# Mutating a nanobody against an Acidobacteriota acylphosphatase

Target, an acylphosphatase from Acidobacteriota (possibly a single domain): MNIARRFFISGEVQGVGYRFFAQRAAARHQITGYVRNLPDGRVEVWAEGMPANIEGFKKDLATGPRLAIVEKIEEVAVEPTGQYTSFLIER

Starting nanobody, numbered sequentially rather than by an antibody scheme: QLQLVESGGGLVQAGGSMRLSCAASGFSSDSEMGWHRQAPGKQRELVAKIWDGETYYDDSVKGRFTISRDNTKNTVYLQMNSLKVEDTAVYYCAALKEEPTYIERYWGQGTQVTVSS

The predicted pose of the binder on its target:
């Protein structure tokens, strides 16, 4: 059964290829949803998938691409929508 | 209380070896730990990390550097062999703290590694 999580990633995470990294990681873990830059400098990720896949995806998000420095990830449990057929880069 | 204490840095000639240590307090033995480095005028970059028995190395150090962990002492090591002048940097130990609703990365104070030709 799929679950959904919303992640907020803080640190040096914009302008370093983070959104493309997240999209590739989502494909590896069979995650649907989206990633976008927030005006406050954070990155927001919406992820839907099986619990174990979400855990693996979260660990990849904590690593980030080479130039990123991920300082913190906040995780919020949300209800899966079933609306996403892929993982999209937004704005 | 959470603490990361690095040791082992210093001056070494090119081709030499050096071992860095990072003692972790307040982190579980399965926490992801790793080493990053920052050379003058460059961005901080991941060098190596270890988690759940898995390791990762940046391509620039693969084959020369080895990360290992002593779980009984909650200490992570970076063995650096065949050192090059371009390995000169401040090396930072980092560890992830996982909580039910967040993950937060903690950093040591850094230790200078200088490789002379």
């Amino acid at each position: 059964m799929n679950i959904a999580r919303r992640f907020f990633i803080s640190g040096e995470v914009q302008g370093v290829g983070y959104r493309f990294f997240a999209q590739r990681a989502a494909a590896r873990h069979q995650i649907t949803g989206y990633v976008r830059n927030l005006p406050d400098g954070r990155v927001e990720v919406w992820a839907e998938g099986m619990p174990a896949n979400i855990e693996g995806f979260k660990k990849d998000l904590a690593t980030g691409p080479r130039l990123a420095i991920v300082e913190k990830i906040e995780e919020v449990a949300v209800e899966p929508t079933g609306q996403y057929t892929s993982f999209l880069i937004e704005r | 209380q959470l603490q990361l204490v690095e040791s082992g840095g210093g001056l070494v000639q090119a081709g030499g070896s050096m071992r860095l240590s990072c003692a972790a307090s307040g982190f579980s033995s399965d926490s992801e730990m790793g080493w990053h480095r920052q050379a003058p005028g460059k961005q901080r970059e991941l060098v190596a990390k270890i988690w759940d028995g898995e390791t990762y190395y940046d391509d620039s150090v693969k084959g020369r550097f080895t990360i290992s962990r002593d779980n009984t002492k909650n200490t992570v090591y970076l063995q650096m062999n065949s050192l090059k002048v371009e390995d000169t940097a401040v090396y930072y130990c980092a560890a992830l703290k996982e909580e039910p609703t967040y993950i937060e990365r903690y950093w040591g104070q850094g230790t200078q590694v200088t490789v002379s030709s």

All structures and changes in binding described here come from computation, not from measurement.

## 1. L96F+R105S

Both mutations lie in the binder's CDR3 loop. Leu96 grazes target Ala62. Arg105 hydrogen-bonds to the backbone of target Ala62 and Val70, and both packs against target Glu71 and pairs with its backbone. L96F+R105S likely disfavors complex formation. The mutant has no reliable bound model; losing the arginine's hydrogen bonds is a plausible cause. The starting design remains the template for further mutations.

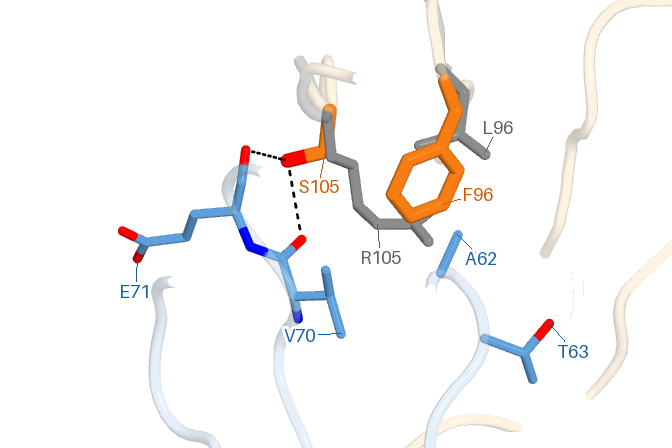
L96F+R105S near target Ala62, Thr63, Val70 and Glu71, with old side chains gray, new ones orange and target residues blue. In every panel, a dashed line is a polar contact in that particular model; the text follows the consensus of the predictions, so the two can differ.

## 2. E98A+E104D

In CDR3, Glu98 forms a salt bridge with target Lys59, while Glu104 brushes target Glu71 and Lys72. With E98A+E104D, affinity will probably fall sharply. No convincing complex emerges. Alanine cannot keep the salt bridge, but the shorter acid at 104 may also be responsible.

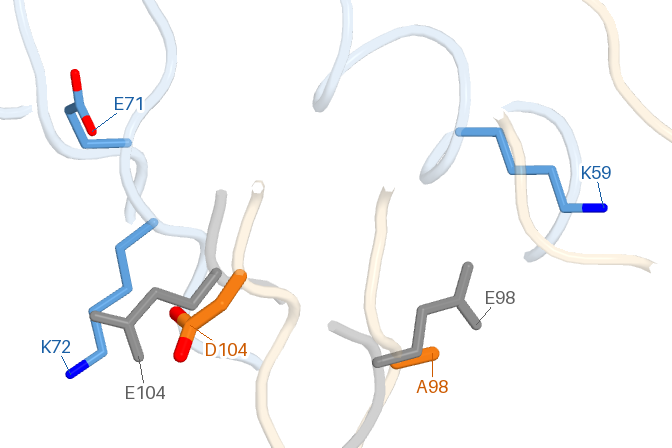
E98A+E104D beside target Lys59, Glu71 and Lys72.

## 3. L96I+I103P

Binder Leu96 lightly contacts target Ala62. Ile103, also in CDR3, rests against target Lys58 and shares a backbone hydrogen bond with target Ile73. Introducing L96I+I103P is predicted to decrease affinity greatly, and the binder's placement becomes uncertain. Proline lacks an amide hydrogen and restricts the backbone, so it may disrupt pairing with the target's strand.

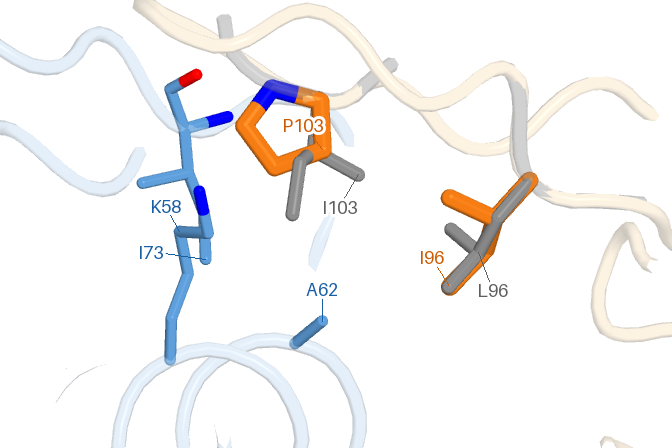
L96I+I103P overlaid on the template's pose, with target Lys58, Ala62 and Ile73.

## 4. I103E+E104S

This mutant replaces Ile103, which contacts target Lys58 and Ile73, and Glu104, which skims target Glu71 and Lys72. I103E+E104S likely disfavors complex formation strongly. There is no dependable structure to inspect, but partly burying a charge in place of isoleucine could cost more than any attraction to the lysine repays.

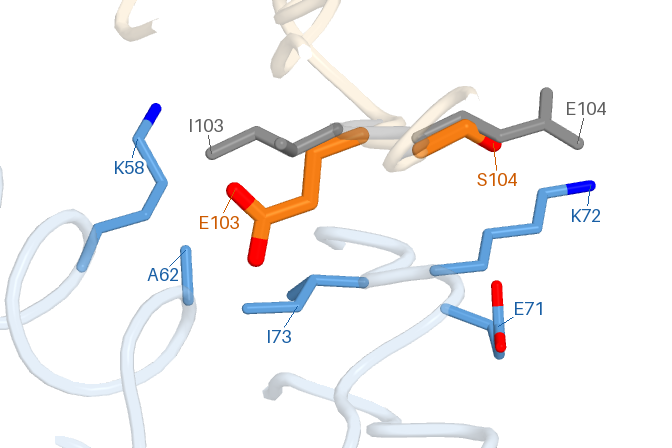
I103E+E104S overlaid on the template's pose, with target Lys58, Ala62 and Glu71 to Ile73.

## 5. K49N+R105I

Lys49 in CDR2 lies against target Thr63 and hydrogen-bonds to it, while Arg105 engages target Ala62, Val70 and Glu71. With K49N+R105I, affinity will probably drop steeply. The bound arrangement is unresolved. Isoleucine's side chain cannot donate hydrogen bonds and asparagine has less reach than lysine, so either could contribute.

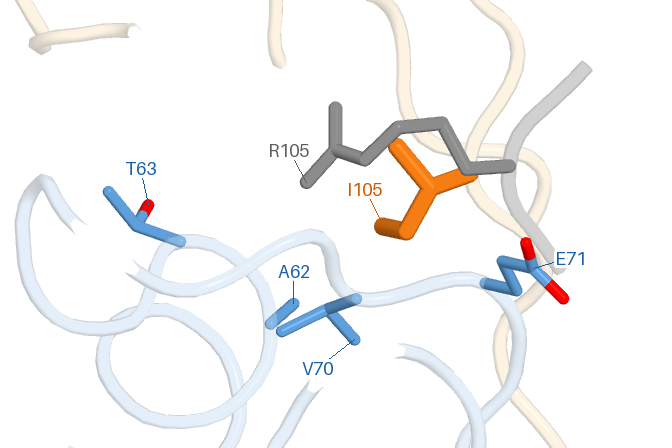
R105I near target Ala62, Thr63, Val70 and Glu71.

## 6. T101A+R105K

Thr101 in CDR3 pairs its backbone with that of target Glu75, and Arg105 reaches the backbone of target Ala62 and Val70. Introducing T101A+R105K greatly decreases predicted affinity and yields no trustworthy pose. Lysine keeps the charge but perhaps cannot bridge two backbone sites as arginine's forked tip does. Alanine may also hold a strand shape less well than threonine.

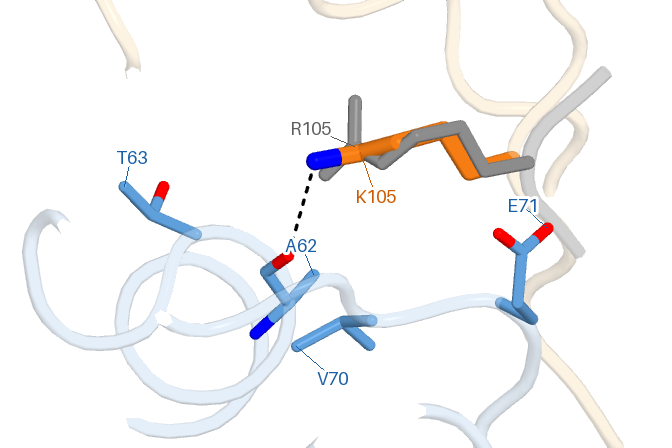
R105K near target Ala62, Thr63, Val70 and Glu71.

## 7. E98W+P100L

Binder Glu98 pairs with the charge of target Lys59; Pro100, further along CDR3, has no consistent contact. E98W+P100L likely favors complex formation, and the mutant becomes the template.

Trp98 lies against Lys58 and Lys59 on the target's helix, while Leu100 just reaches target Glu75. Binder Ile103 and Trp107 gain packing against target Ile73 and Glu71, respectively, and Tyr102 loses it against target Glu74. Lysines have long hydrocarbon stems, and covering them with a ring may be worth more than an exposed salt bridge, although the two mutations cannot be separated here.

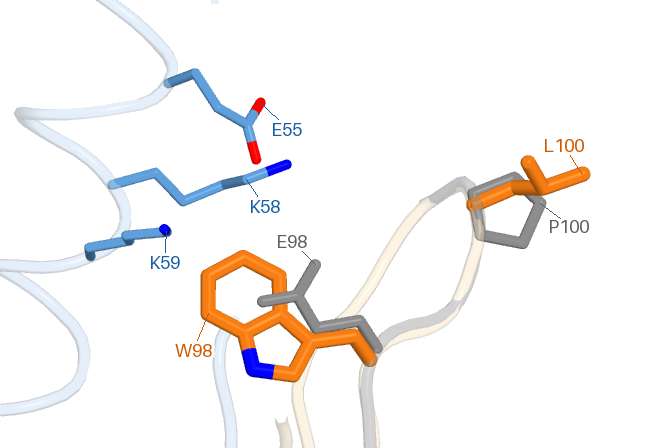
E98W+P100L with target Glu55, Lys58 and Lys59.

## 8. Y56D+I103V

Tyr56 in CDR2 grazes target Arg66, and Ile103 packs against target Lys58 and Ile73. With Y56D+I103V, affinity will probably increase, so both are carried forward.

Val103 keeps the backbone bond and packing with target Ile73, while Asp56 has no stable contact in this model. Binder Glu32 gains a hydrogen bond to target Thr63. Trp98 and Tyr102 gain packing against target Ala62 and Glu74, respectively, as Trp51 loses it against target Lys59. The smaller valine may let the loops settle differently, or aspartate may attract the target's nearby arginine.

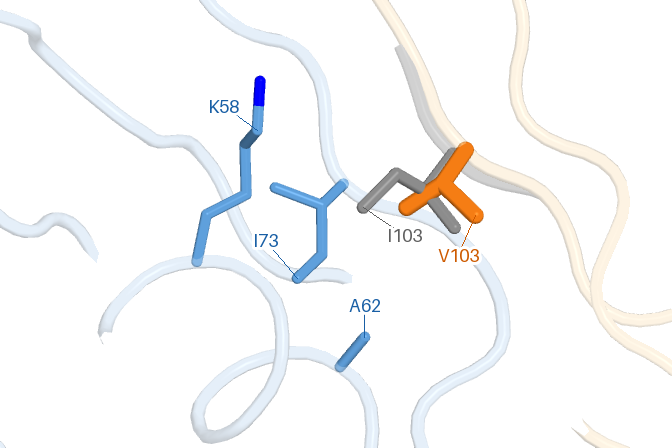
I103V with target Lys58, Ala62 and Ile73.

## 9. K49Y+W98M

Binder Lys49 rests on target Thr63, and Trp98 covers target Lys58, Lys59 and Ala62. Introducing K49Y+W98M is expected to decrease affinity greatly. Tyr49 still meets target Thr63, but Met98 only skims the two lysines, and binder Glu32 loses its hydrogen bond. Flexible methionine may be a poor substitute for a flat ring, and tyrosine may disturb its neighbors.

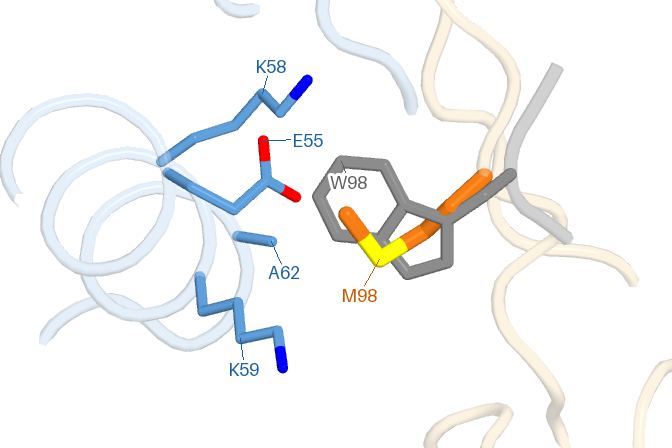
W98M with target Glu55, Lys58, Lys59 and Ala62.

## 10. W98F+L100P

Binder Trp98 spans target Lys58, Lys59 and Ala62, whereas Leu100 now has no persistent contact. W98F+L100P likely favors complex formation, giving a new template with the original proline restored.

Phe98 retains packing against both lysines, and Pro100 brushes target Glu75. Binder Glu32 now packs against target Thr63, and Lys49 bonds to the backbone of target Gly64, though Tyr102 loses packing against target Glu74. A smaller ring seems sufficient at 98, and leucine at 100 appears dispensable.

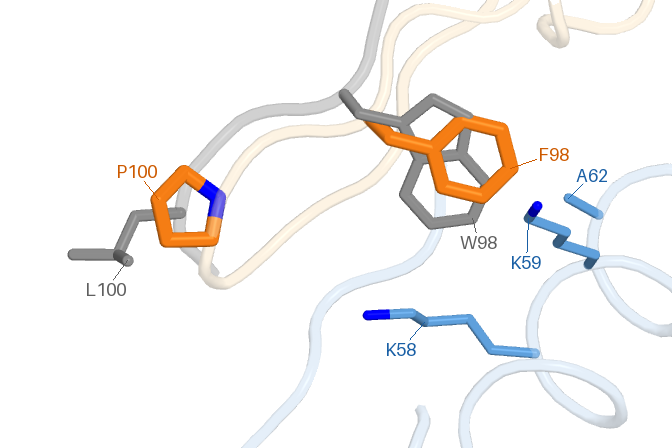
W98F+L100P with target Lys58, Lys59 and Ala62.

## 11. E32W+Y102Q

Glu32 in CDR1 hydrogen-bonds to and packs against target Thr63; Tyr102 lightly contacts target Lys72 to Glu74. With E32W+Y102Q, affinity will probably decrease sharply.

Trp32 keeps a hydrogen bond to target Thr63, and Gln102 remains peripheral. Elsewhere, binder Lys49 loses its bond to target Gly64, and target Arg66 trades binder Asp56 and Tyr57 for a backbone bond with binder Leu46. The bulky tryptophan may shift how the binder sits, though Y102Q could share the blame.

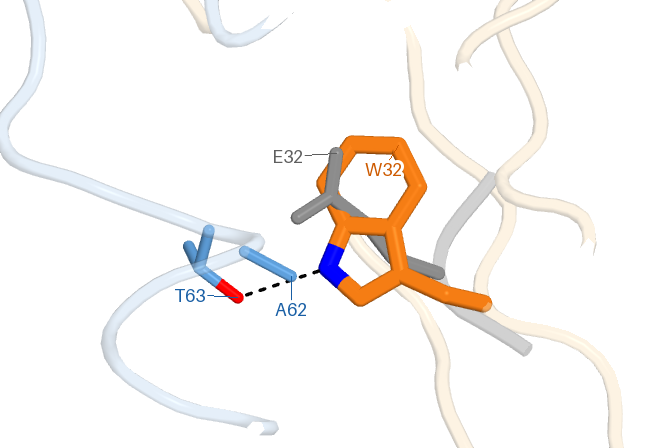
E32W beside target Ala62 and Thr63.

## 12. Y57F+R105S

Tyr57 in CDR2 bonds through its backbone to target Arg66, and Arg105 holds target Ala62, Val70 and Glu71. Introducing Y57F+R105S greatly lowers computed affinity, leaving no well-defined complex. Phenylalanine could in principle keep a backbone bond, so the missing arginine is the likelier cause.

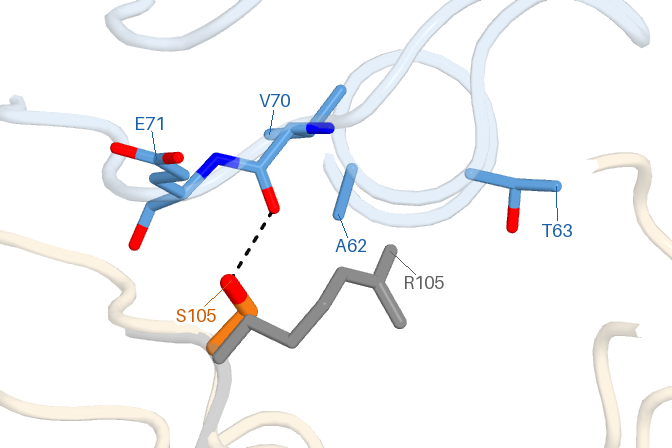
R105S near target Ala62, Thr63, Val70 and Glu71.

## 13. F98Y

Binder Phe98 lies against target Lys58 and Lys59, and this mutation adds a hydroxyl to its ring. F98Y likely favors complex formation and joins the template.

Tyr98 makes only light contact with target Lys59 and Ala62. The hydrogen bonds from binder Tyr57 to target Arg66 and from binder Arg105 to target Ala62 disappear. The gain belongs to this single mutation, but the contacts do not explain it.

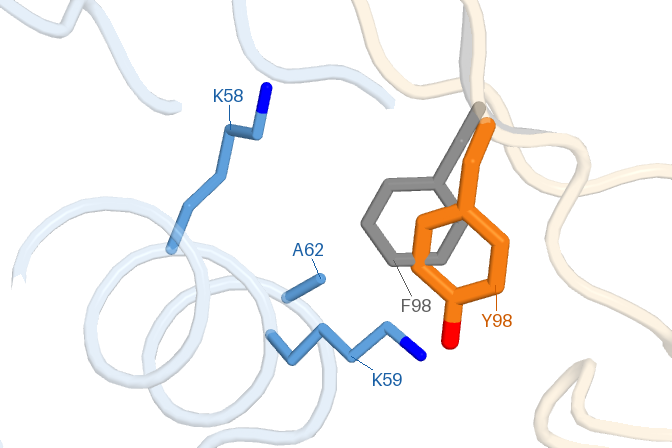
F98Y with target Lys58, Lys59 and Ala62.

## 14. D52S+Y102M

Asp52 in CDR2 just reaches target Lys59, and Tyr102 grazes target Ile73 and Glu74. With D52S+Y102M, affinity will probably stay about the same, so the template is retained. Ser52 has no lasting contact, while Met102 packs against target Lys72. Both positions may be tolerant, or their effects may cancel.

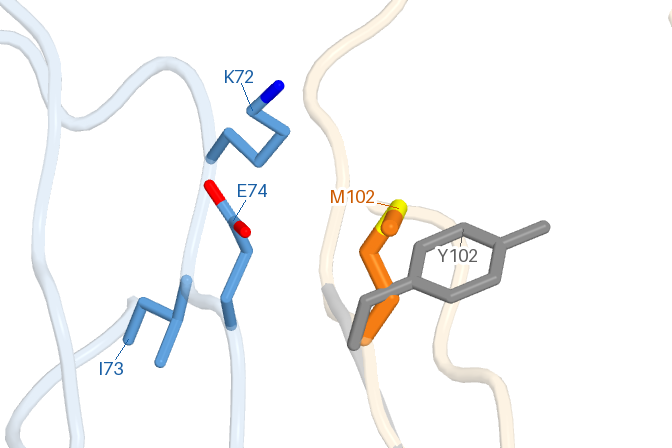
Y102M beside target Lys72, Ile73 and Glu74.

## 15. D30H+E104D

Asp30 in CDR1 forms a salt bridge with target Lys59, and Glu104 brushes target Glu71 and Lys72. Introducing D30H+E104D is predicted to weaken binding greatly. His30 scarcely meets the lysine, while Asp104 keeps the same light contacts. The lost salt bridge is the visible suspect, but E104D also appears in the much poorer mutant 2 and cannot be assumed harmless.

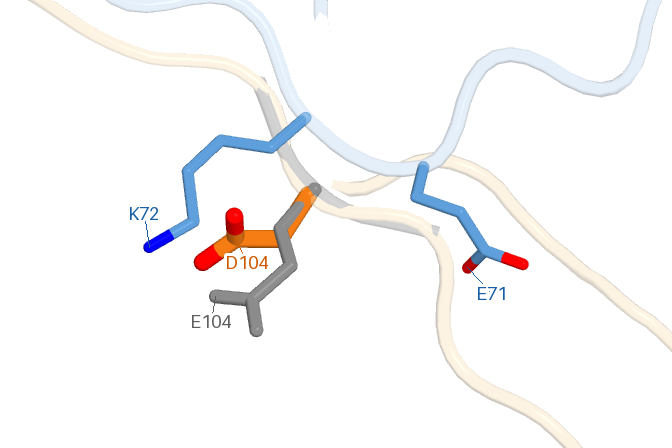
E104D beside target Glu71 and Lys72.

## 16. R105Y

Binder Arg105 bonds to the backbone of target Val70 and Glu71 and packs against the latter. R105Y likely disfavors complex formation strongly. No credible pose results, and here the loss traces to position 105 alone. A rigid ring presumably cannot reproduce arginine's reach and hydrogen bonding.

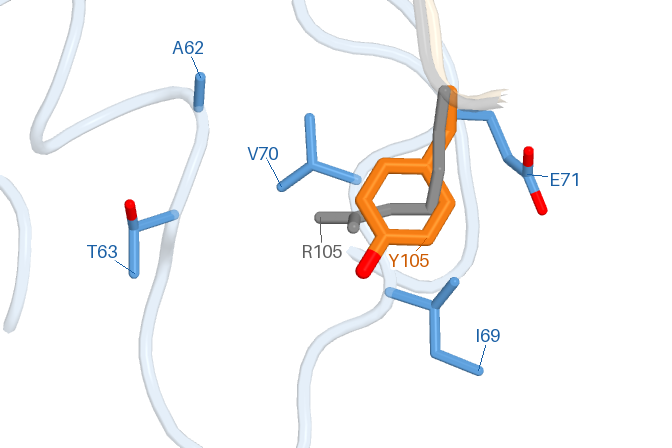
R105Y overlaid on the template's pose, with target Ala62, Thr63 and Ile69 to Glu71.

## What the predictions favor

The best design is mutant 13, which differs from the start by Y56D+E98Y+I103V and is predicted to bind far better: QLQLVESGGGLVQAGGSMRLSCAASGFSSDSEMGWHRQAPGKQRELVAKIWDGETDYDDSVKGRFTISRDNTKNTVYLQMNSLKVEDTAVYYCAALKYEPTYVERYWGQGTQVTVSS

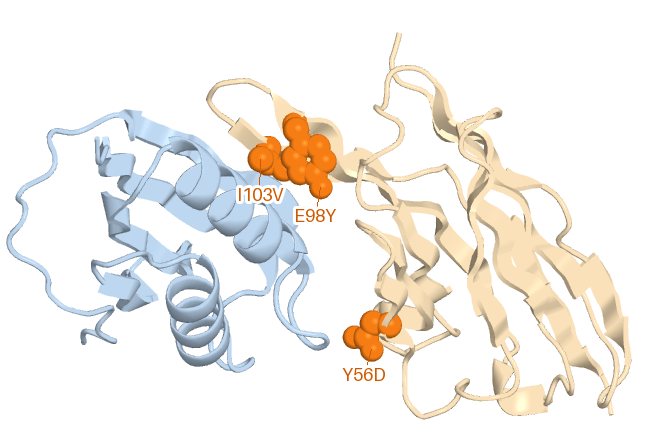
The final complex, with the target pale blue, the binder pale orange and side chains that differ from the start as orange spheres.

The predictions favor a CDR3 that runs alongside the target's strand. In the confidently modelled final complex, binder Thr101, Val103 and Arg105 pair their backbones with target Glu75, Ile73 and Glu71, respectively. Position 103 suits a compact hydrophobic side chain, and 105 suits arginine, which also reaches the backbone of target Val70. Framework Trp107 extends the patch over target Ile69 and Glu71.

Facing the target's helix, the predictions favor an aromatic residue at binder position 98, with tyrosine faring best. Binder Leu96 and Trp51 pack against target Ala62 and Thr63. Polar contacts surround this core: binder Asp30 pairs with target Lys59, binder Glu32 and Lys49 bond to target Thr63, and binder Asp56 and Asp59 pair with target Arg66.

The clearest thing to avoid is replacing binder Arg105, since every mutant that does so has lower predicted affinity. Proline or glutamate at 103, aspartate at 104, and loss of the acids at 30 or 32 also look unfavorable, although those warnings rest on paired mutations.